Engineer: The target is a chemoreceptor zinc-binding domain-containing protein from an unclassified Achromatium, possibly just one domain of it. Where does our nanobody sit?

Analyst: On a largely helical surface with an adjoining loop. All structures and binding effects here are computational estimates that experiments would have to confirm.

Engineer: The target sequence is: MAVKHAFNASVAKLQHEMWKNKIITFLNGGPVPTEVSHRECQLGKWLYEEGGKEEYGSLPEMRHLEKEHTKFHDVIKQAIAMQQAGNEKEAWNLYESLKPLSKELLAIIDTLSNKLKQNKAS

The starting nanobody is: EVQLQASGGGLVQAGGSLRLSCAASGSVGGILRMAWYRQSPGKERELVAKSGRNAAIYADSVKGRFTISNDAAKNTVDLQMNSLKPEDTAVYYCNALLRRSDDDTPEIEDVWGQGTQVTVSS

Modelled complex:
Amino acid sequence: MAVKHAFNASVAKLQHEMWKNKIITFLNGGPVPTEVSHRECQLGKWLYEEGGKEEYGSLPEMRHLEKEHTKFHDVIKQAIAMQQAGNEKEAWNLYESLKPLSKELLAIIDTLSNKLKQNKAS
Amino acid sequence: EVQLQASGGGLVQAGGSLRLSCAASGSVGGILRMAWYRQSPGKERELVAKSGRNAAIYADSVKGRFTISNDAAKNTVDLQMNSLKPEDTAVYYCNALLRRSDDDTPEIEDVWGQGTQVTVSS
Repeated sequence: MAVKHAFNASVAKLQHEMWKNKIITFLNGGPVPTEVSHRECQLGKWLYEEGGKEEYGSLPEMRHLEKEHTKFHDVIKQAIAMQQAGNEKEAWNLYESLKPLSKELLAIIDTLSNKLKQNKAS
Repeated sequence: EVQLQASGGGLVQAGGSLRLSCAASGSVGGILRMAWYRQSPGKERELVAKSGRNAAIYADSVKGRFTISNDAAKNTVDLQMNSLKPEDTAVYYCNALLRRSDDDTPEIEDVWGQGTQVTVSS
């Protein structure tokens, strides 16, 4: 499948920063977040529904992104589950662990974006 | 550190009211939220109410009868208990969740106040 849209690093980064805000709001009594799967965010849709993985999945940078992206969303699911089960201390610990994961994920997104731009410019 | 001082318990007739108060002192800036728990003889400690920046959360058994409220100026959290039932008889505990300041090693801790006895006679 040909890539439907170009990789949008700015949107991917913004959406994953917003996930931290969604979780902190939930921990403070706000609504339960929905569409938490790594396949349901815009990066996930681009990868698995819009040709991103088929076109770029052999790149080491893309494999690294996919791994860390999946891990980030798995921690989100765990935090929600722990809060709903009454294990509030662990839910807050999981939220804190999102901070270094987010930092690493954003760096990988930038690395991949630069790689894809260099291929185009050469 | 943070210390919690609970007060306001006592003996009351069914249908009556009590107001519990919990004052936090010390390094209060790290408090993520404050809560009230209770424990009846032979039972596990259970959540009664917890404060949250977005919304308060209540146990189903106390909804509509109990109200949790904060006074940020005094670093206190109160539990107004109305329409009390004999089943509400328990030792009531104030609790705070704390975040340590080190973002690279997220540690969430519980702090517990001394219990205050609430006895509801029929």

Numbering runs sequentially along each chain, with no antibody scheme. Mutations are always in the binder, and the partners we name are the target's.

The first variant is R99G, P106F and D110A. In CDR3, R99 forms a salt bridge with E96, P106 rests against E96, and D110 grazes K89. What happens?

Analyst: It is a large predicted loss, with no reliable binding pose. Glycine cannot pair with E96 and may loosen the loop, though the mutations share the blame.

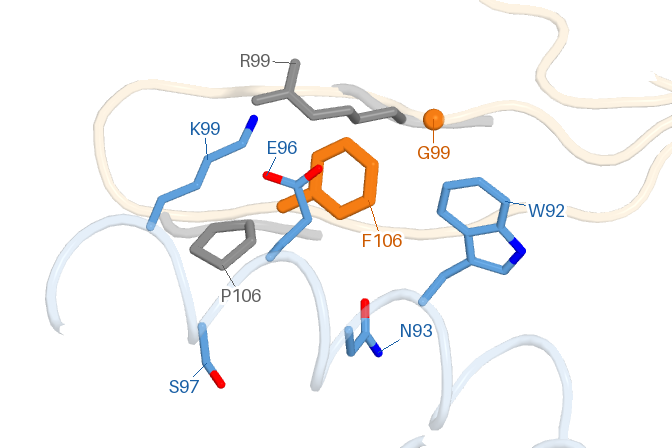
Binder mutations P106F and R99G near target W92, E96 and K99, with old side chains gray, new ones orange and target residues blue. Here and below, any dashes link polar atoms that lie close in one sampled model; the text goes by what most predictions agree on, which may be fewer bonds.

Engineer: What about G52K, R53P and E109L? In CDR2, G52 brushes N28 and R53 packs against it, while E109 in CDR3 grazes K89.

Analyst: This is predicted to be advantageous and becomes the working design. K52 lies against N28 and forms a salt bridge with E88, P53 keeps the N28 contact, and L109 has no steady partner. Elsewhere, binder D104 pairs with target K103, though some backbone hydrogen bonds disappear. The added charge pair plausibly helps, but it isn't isolated.

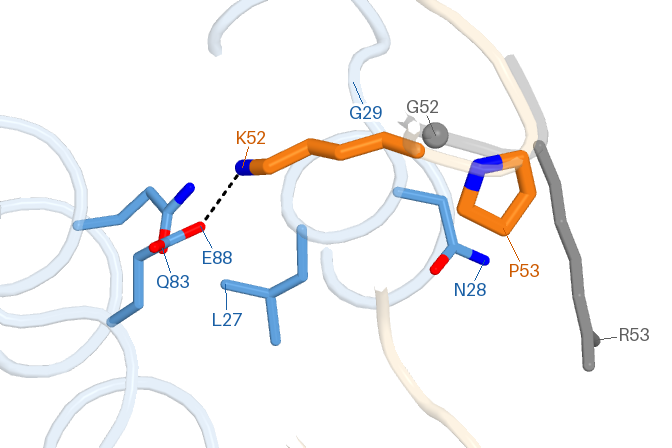
G52K and R53P near target N28, G29 and E88.

Engineer: Now K50V, N54S and R99I. K50 pairs with E88, R99 with E96, and N54 lies on N28 and G29, with a backbone hydrogen bond to N28.

Analyst: The variant is predicted to be severely damaging, and no convincing pose emerges. Replacing charged partners of both glutamates with hydrocarbon is a likely cause.

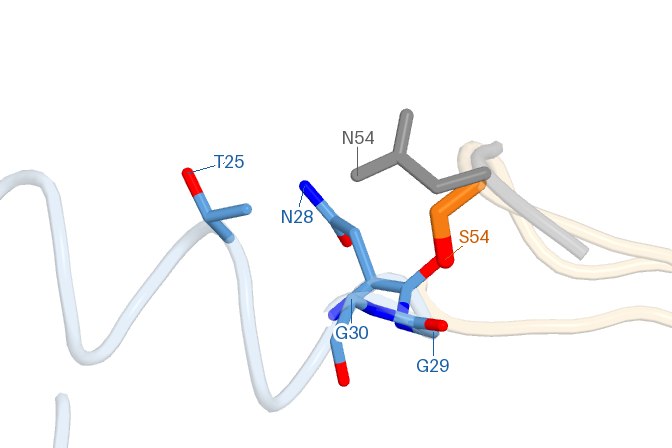
N54S, laid onto the earlier design's pose, near target T25, N28 and G29.

Engineer: And A55N with L97M? A55 skims N28 and G29, and L97 packs against E88 and K89.

Analyst: That brings a large predicted loss. N55 settles on G29 and M97 keeps leucine's partners, while binder K50 stops packing on E88. These modest shifts don't explain the size of the drop.

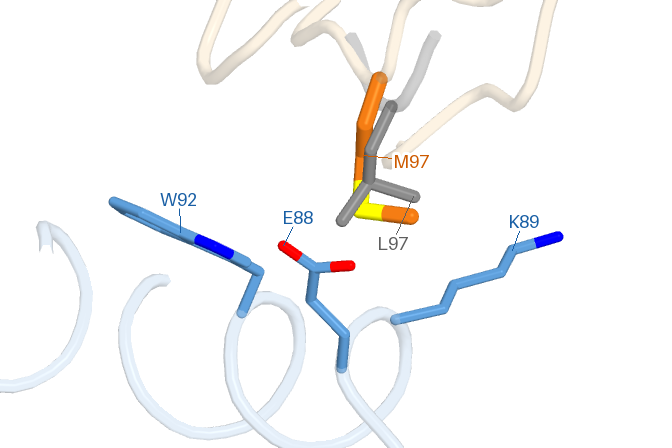
L97M near target E88, K89 and W92.

Engineer: Take L32E, R99T and D103S. L32 in CDR1 rests on W92, R99 pairs with E96, and D103 barely reaches K99.

Analyst: The predicted loss is large, and the pose becomes uncertain. Glutamate may suit this spot poorly, with acidic E96 nearby, and threonine cannot replace arginine's charge.

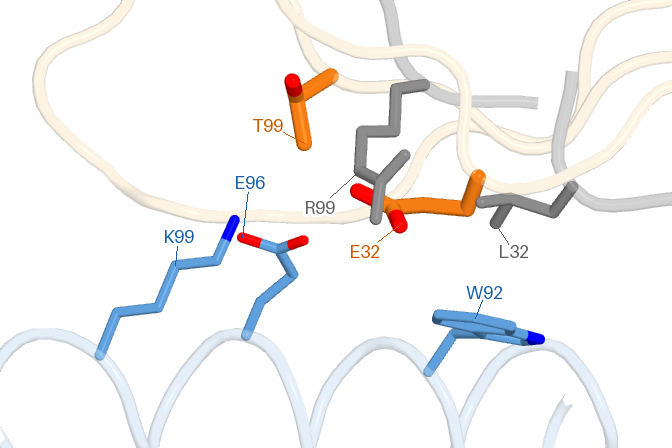
L32E and R99T near target W92, E96 and K99.

Engineer: How about K52L, L98D and P106I? K52 engages N28 and E88, L98 has no steady partner, and P106 touches E96.

Analyst: Together they are predicted to be very damaging, leaving no dependable pose. Leucine offers E88 neither a charge nor a hydrogen bond, and the other mutations could disturb the shape of CDR3.

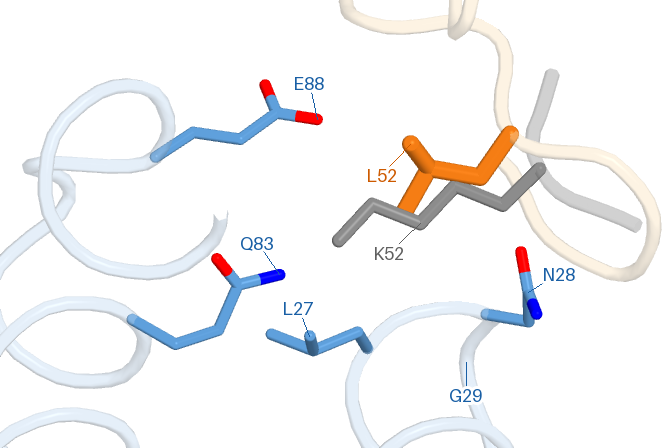
K52L near target N28, G29 and E88.

Engineer: Consider L32I, K52Y and L97I. The old contacts are W92 for L32, N28 and E88 for K52, and E88 and K89 for L97.

Analyst: These are predicted to be tolerated, with little change, so the working design stays. I32 keeps W92, and I97 keeps E88 but loses K89. Y52 covers N28 and G29 and hydrogen bonds to E88, suggesting that a neutral donor can stand in for lysine.

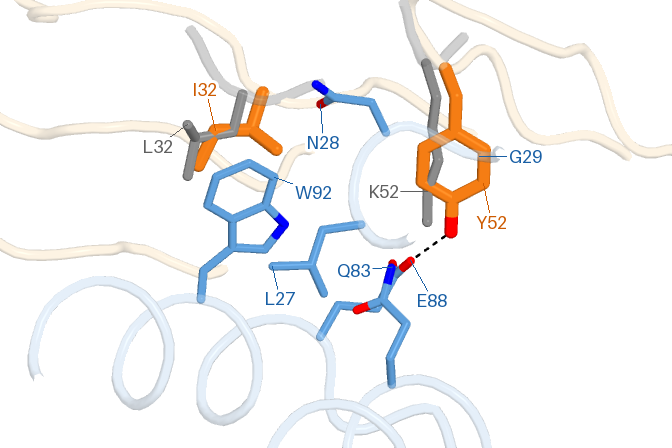
K52Y and L32I near target N28, E88 and W92.

Engineer: What of P53N, L97F and P106V? P53 sits against N28, L97 against E88 and K89, and P106 against E96.

Analyst: A large predicted loss follows, without a trustworthy pose. Phenylalanine may crowd the helix, or removing the prolines may make the loops too flexible.

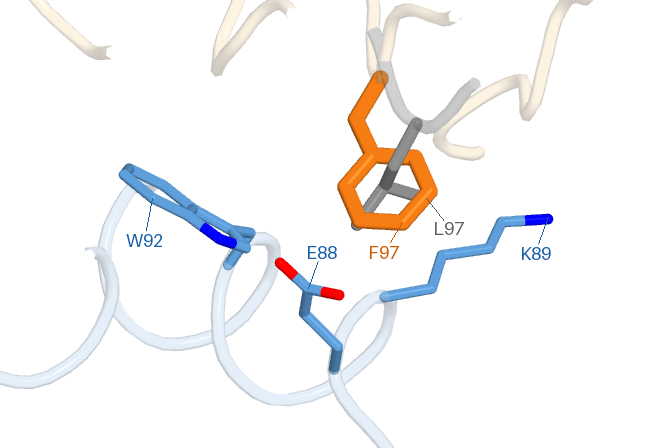
L97F near target E88, K89 and W92.

Engineer: Next are R33L, D104Q and I108G. R33 pairs with E88, D104 with target K103, and I108 spans K89, W92, N93 and E96.

Analyst: This is predicted to be heavily damaging, and the binder finds no clear placement. Glycine removes a side chain that covers much of the helix face, which I suspect matters, although salt bridges go too.

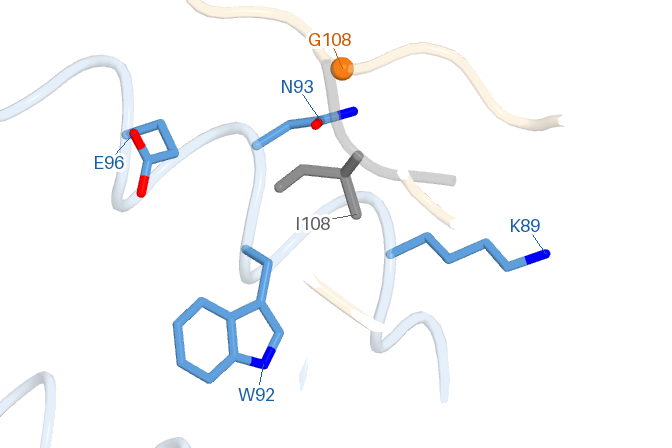
I108G near target K89, W92, N93 and E96.

Engineer: Suppose we take K52H, D103E and I108V. K52 holds N28 and E88, D103 grazes K99, and I108 has that broad helix contact.

Analyst: It is a predicted loss. H52 still hydrogen bonds to E88, E103 has no steady partner, and binder D104 loses its salt bridge. V108 makes a backbone hydrogen bond to N93 but packs only on W92, so the shorter side chain may cover too little.

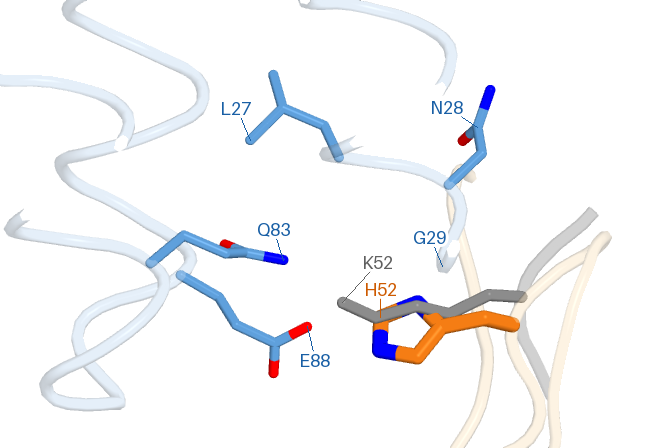
K52H near target N28, G29 and E88.

Engineer: And L32Y, K50R and N54H? L32 touches W92, K50 pairs with E88, and N54 lies along N28 and G29.

Analyst: The set is predicted to be tolerated, roughly level with the working design, which we keep. Y32 retains W92 and hydrogen bonds to E96, while H54 keeps the backbone bond and reaches T25. R50 hardly meets E88, and binder R99 loses its salt bridge, so the changes may cancel out.

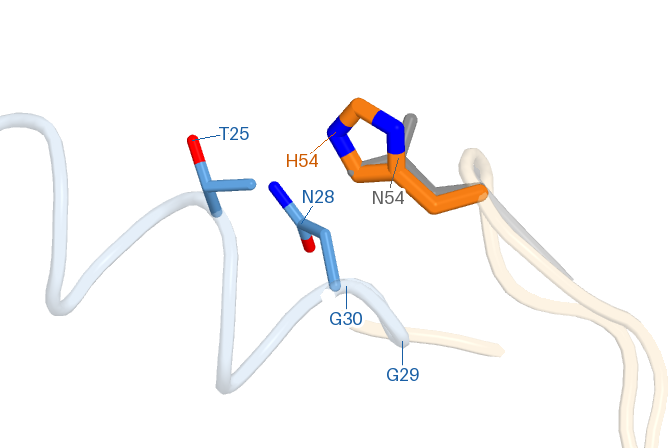
N54H near target T25, N28 and G29.

Engineer: What about P53A, D104S and P106K? Their present partners are target N28, K103 and E96, respectively.

Analyst: They are predicted to be damaging. A53 still touches N28, but neither S104 nor K106 holds a steady contact. Lost CDR3 contacts or loop rigidity could be responsible. Placing lysine near a glutamate doesn't guarantee a salt bridge.

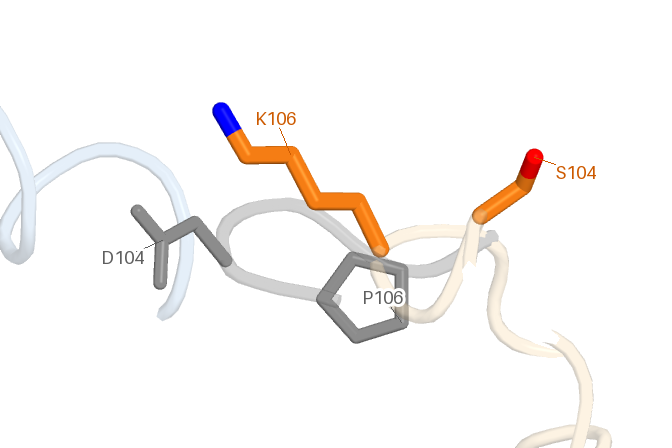
D104S and P106K, with the old binder laid onto the new pose and no target residue close enough to draw.

Engineer: Now N54L, D103G and D110E. N54 meets N28 and G29, D103 brushes K99, and D110 has no steady contact.

Analyst: This is a predicted gain and becomes the working design. L54 preserves the backbone bond to N28 and extends its packing to T25, while G103 and E110 have no steady partners. Leucine's nonpolar surface may fit this edge well, though it isn't tested alone. The gain comes despite binder D104 losing its salt bridge.

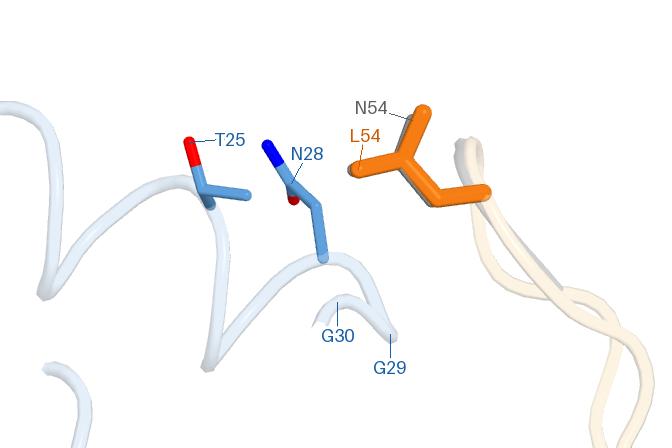
N54L near target T25, N28 and G29.

Engineer: How do R33I and L98Y fare? R33 forms a salt bridge with E88, and L98 makes no lasting contact.

Analyst: The pair is predicted to be advantageous, so we carry both forward. I33 packs against E88, and Y98 stays without a steady partner. Binder I108 takes up contact with E96 as P106 withdraws, and L54 leaves T25. With K50 and K52 already pairing with E88, more positive charge may be unnecessary, though Y98 could also act indirectly.

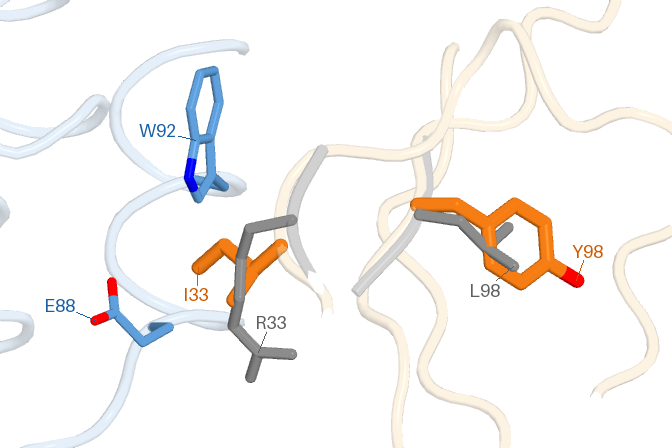
R33I and L98Y near target E88 and W92.

Engineer: Consider K52L, S101V and P106V. K52 now hydrogen bonds to the L27 backbone, covers N28 and G29, and pairs with E88. S101 has no steady partner, and P106 skims E96.

Analyst: The predicted loss is large, with no credible pose. Leucine cannot make lysine's polar bonds, but both K52L variants also replace P106, so the effects remain entangled.

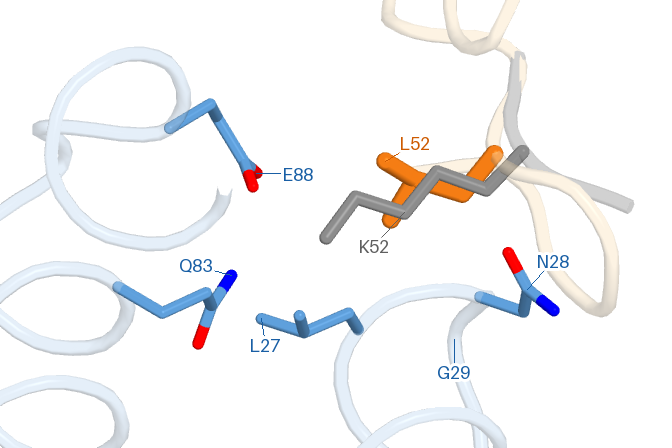
K52L, laid onto the earlier design's pose, near target L27, N28 and E88.

Engineer: And L32K, P53A and R99Y? L32 rests on W92, P53 on N28, and R99 pairs with E96.

Analyst: That is predicted to be damaging. K32 still touches W92, and A53 adds a backbone hydrogen bond to N28. Y99 lies against E96 without a charge pair, while binder L97 loses W92 and I108 loses E96. Poorer packing and the missing salt bridge may both contribute.

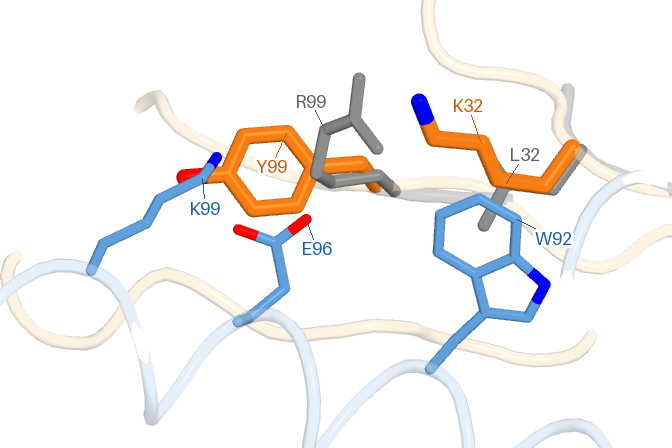
R99Y and L32K near target W92, E96 and K99.

Engineer: Which design comes out best overall?

Analyst: The one carrying R33I, G52K, R53P, N54L, L98Y, D103G, E109L and D110E. It is a large predicted gain over the start, with moderate confidence in the modelled interface.

Its sequence is: EVQLQASGGGLVQAGGSLRLSCAASGSVGGILIMAWYRQSPGKERELVAKSKPLAAIYADSVKGRFTISNDAAKNTVDLQMNSLKPEDTAVYYCNALYRRSDGDTPEILEVWGQGTQVTVSS

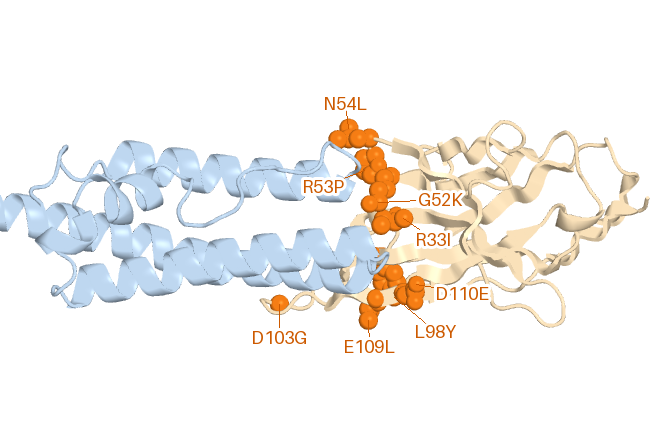
The whole final complex, with the target pale blue, the binder pale orange and side chains that differ from the start as orange spheres.

Engineer: So what does this target want from a binder?

Analyst: Since mutations come in groups, the preferences are inferences. The predictions favor lysines at binder positions 50 and 52 facing target E88, with I33 packing alongside. Tyrosine at 52 appears acceptable. They favor P53, L54 and A55 along target N28 and G29, keeping the backbone hydrogen bond from position 54.

Around target W92, they favor nonpolar side chains at binder positions 32, 97 and 108, with R99 pairing with target E96. Replacements for R99 or P106 occur only in variants with predicted losses. The predictions also argue against a charge at 32, leucine at 52, methionine or phenylalanine at 97, and anything smaller than isoleucine at 108.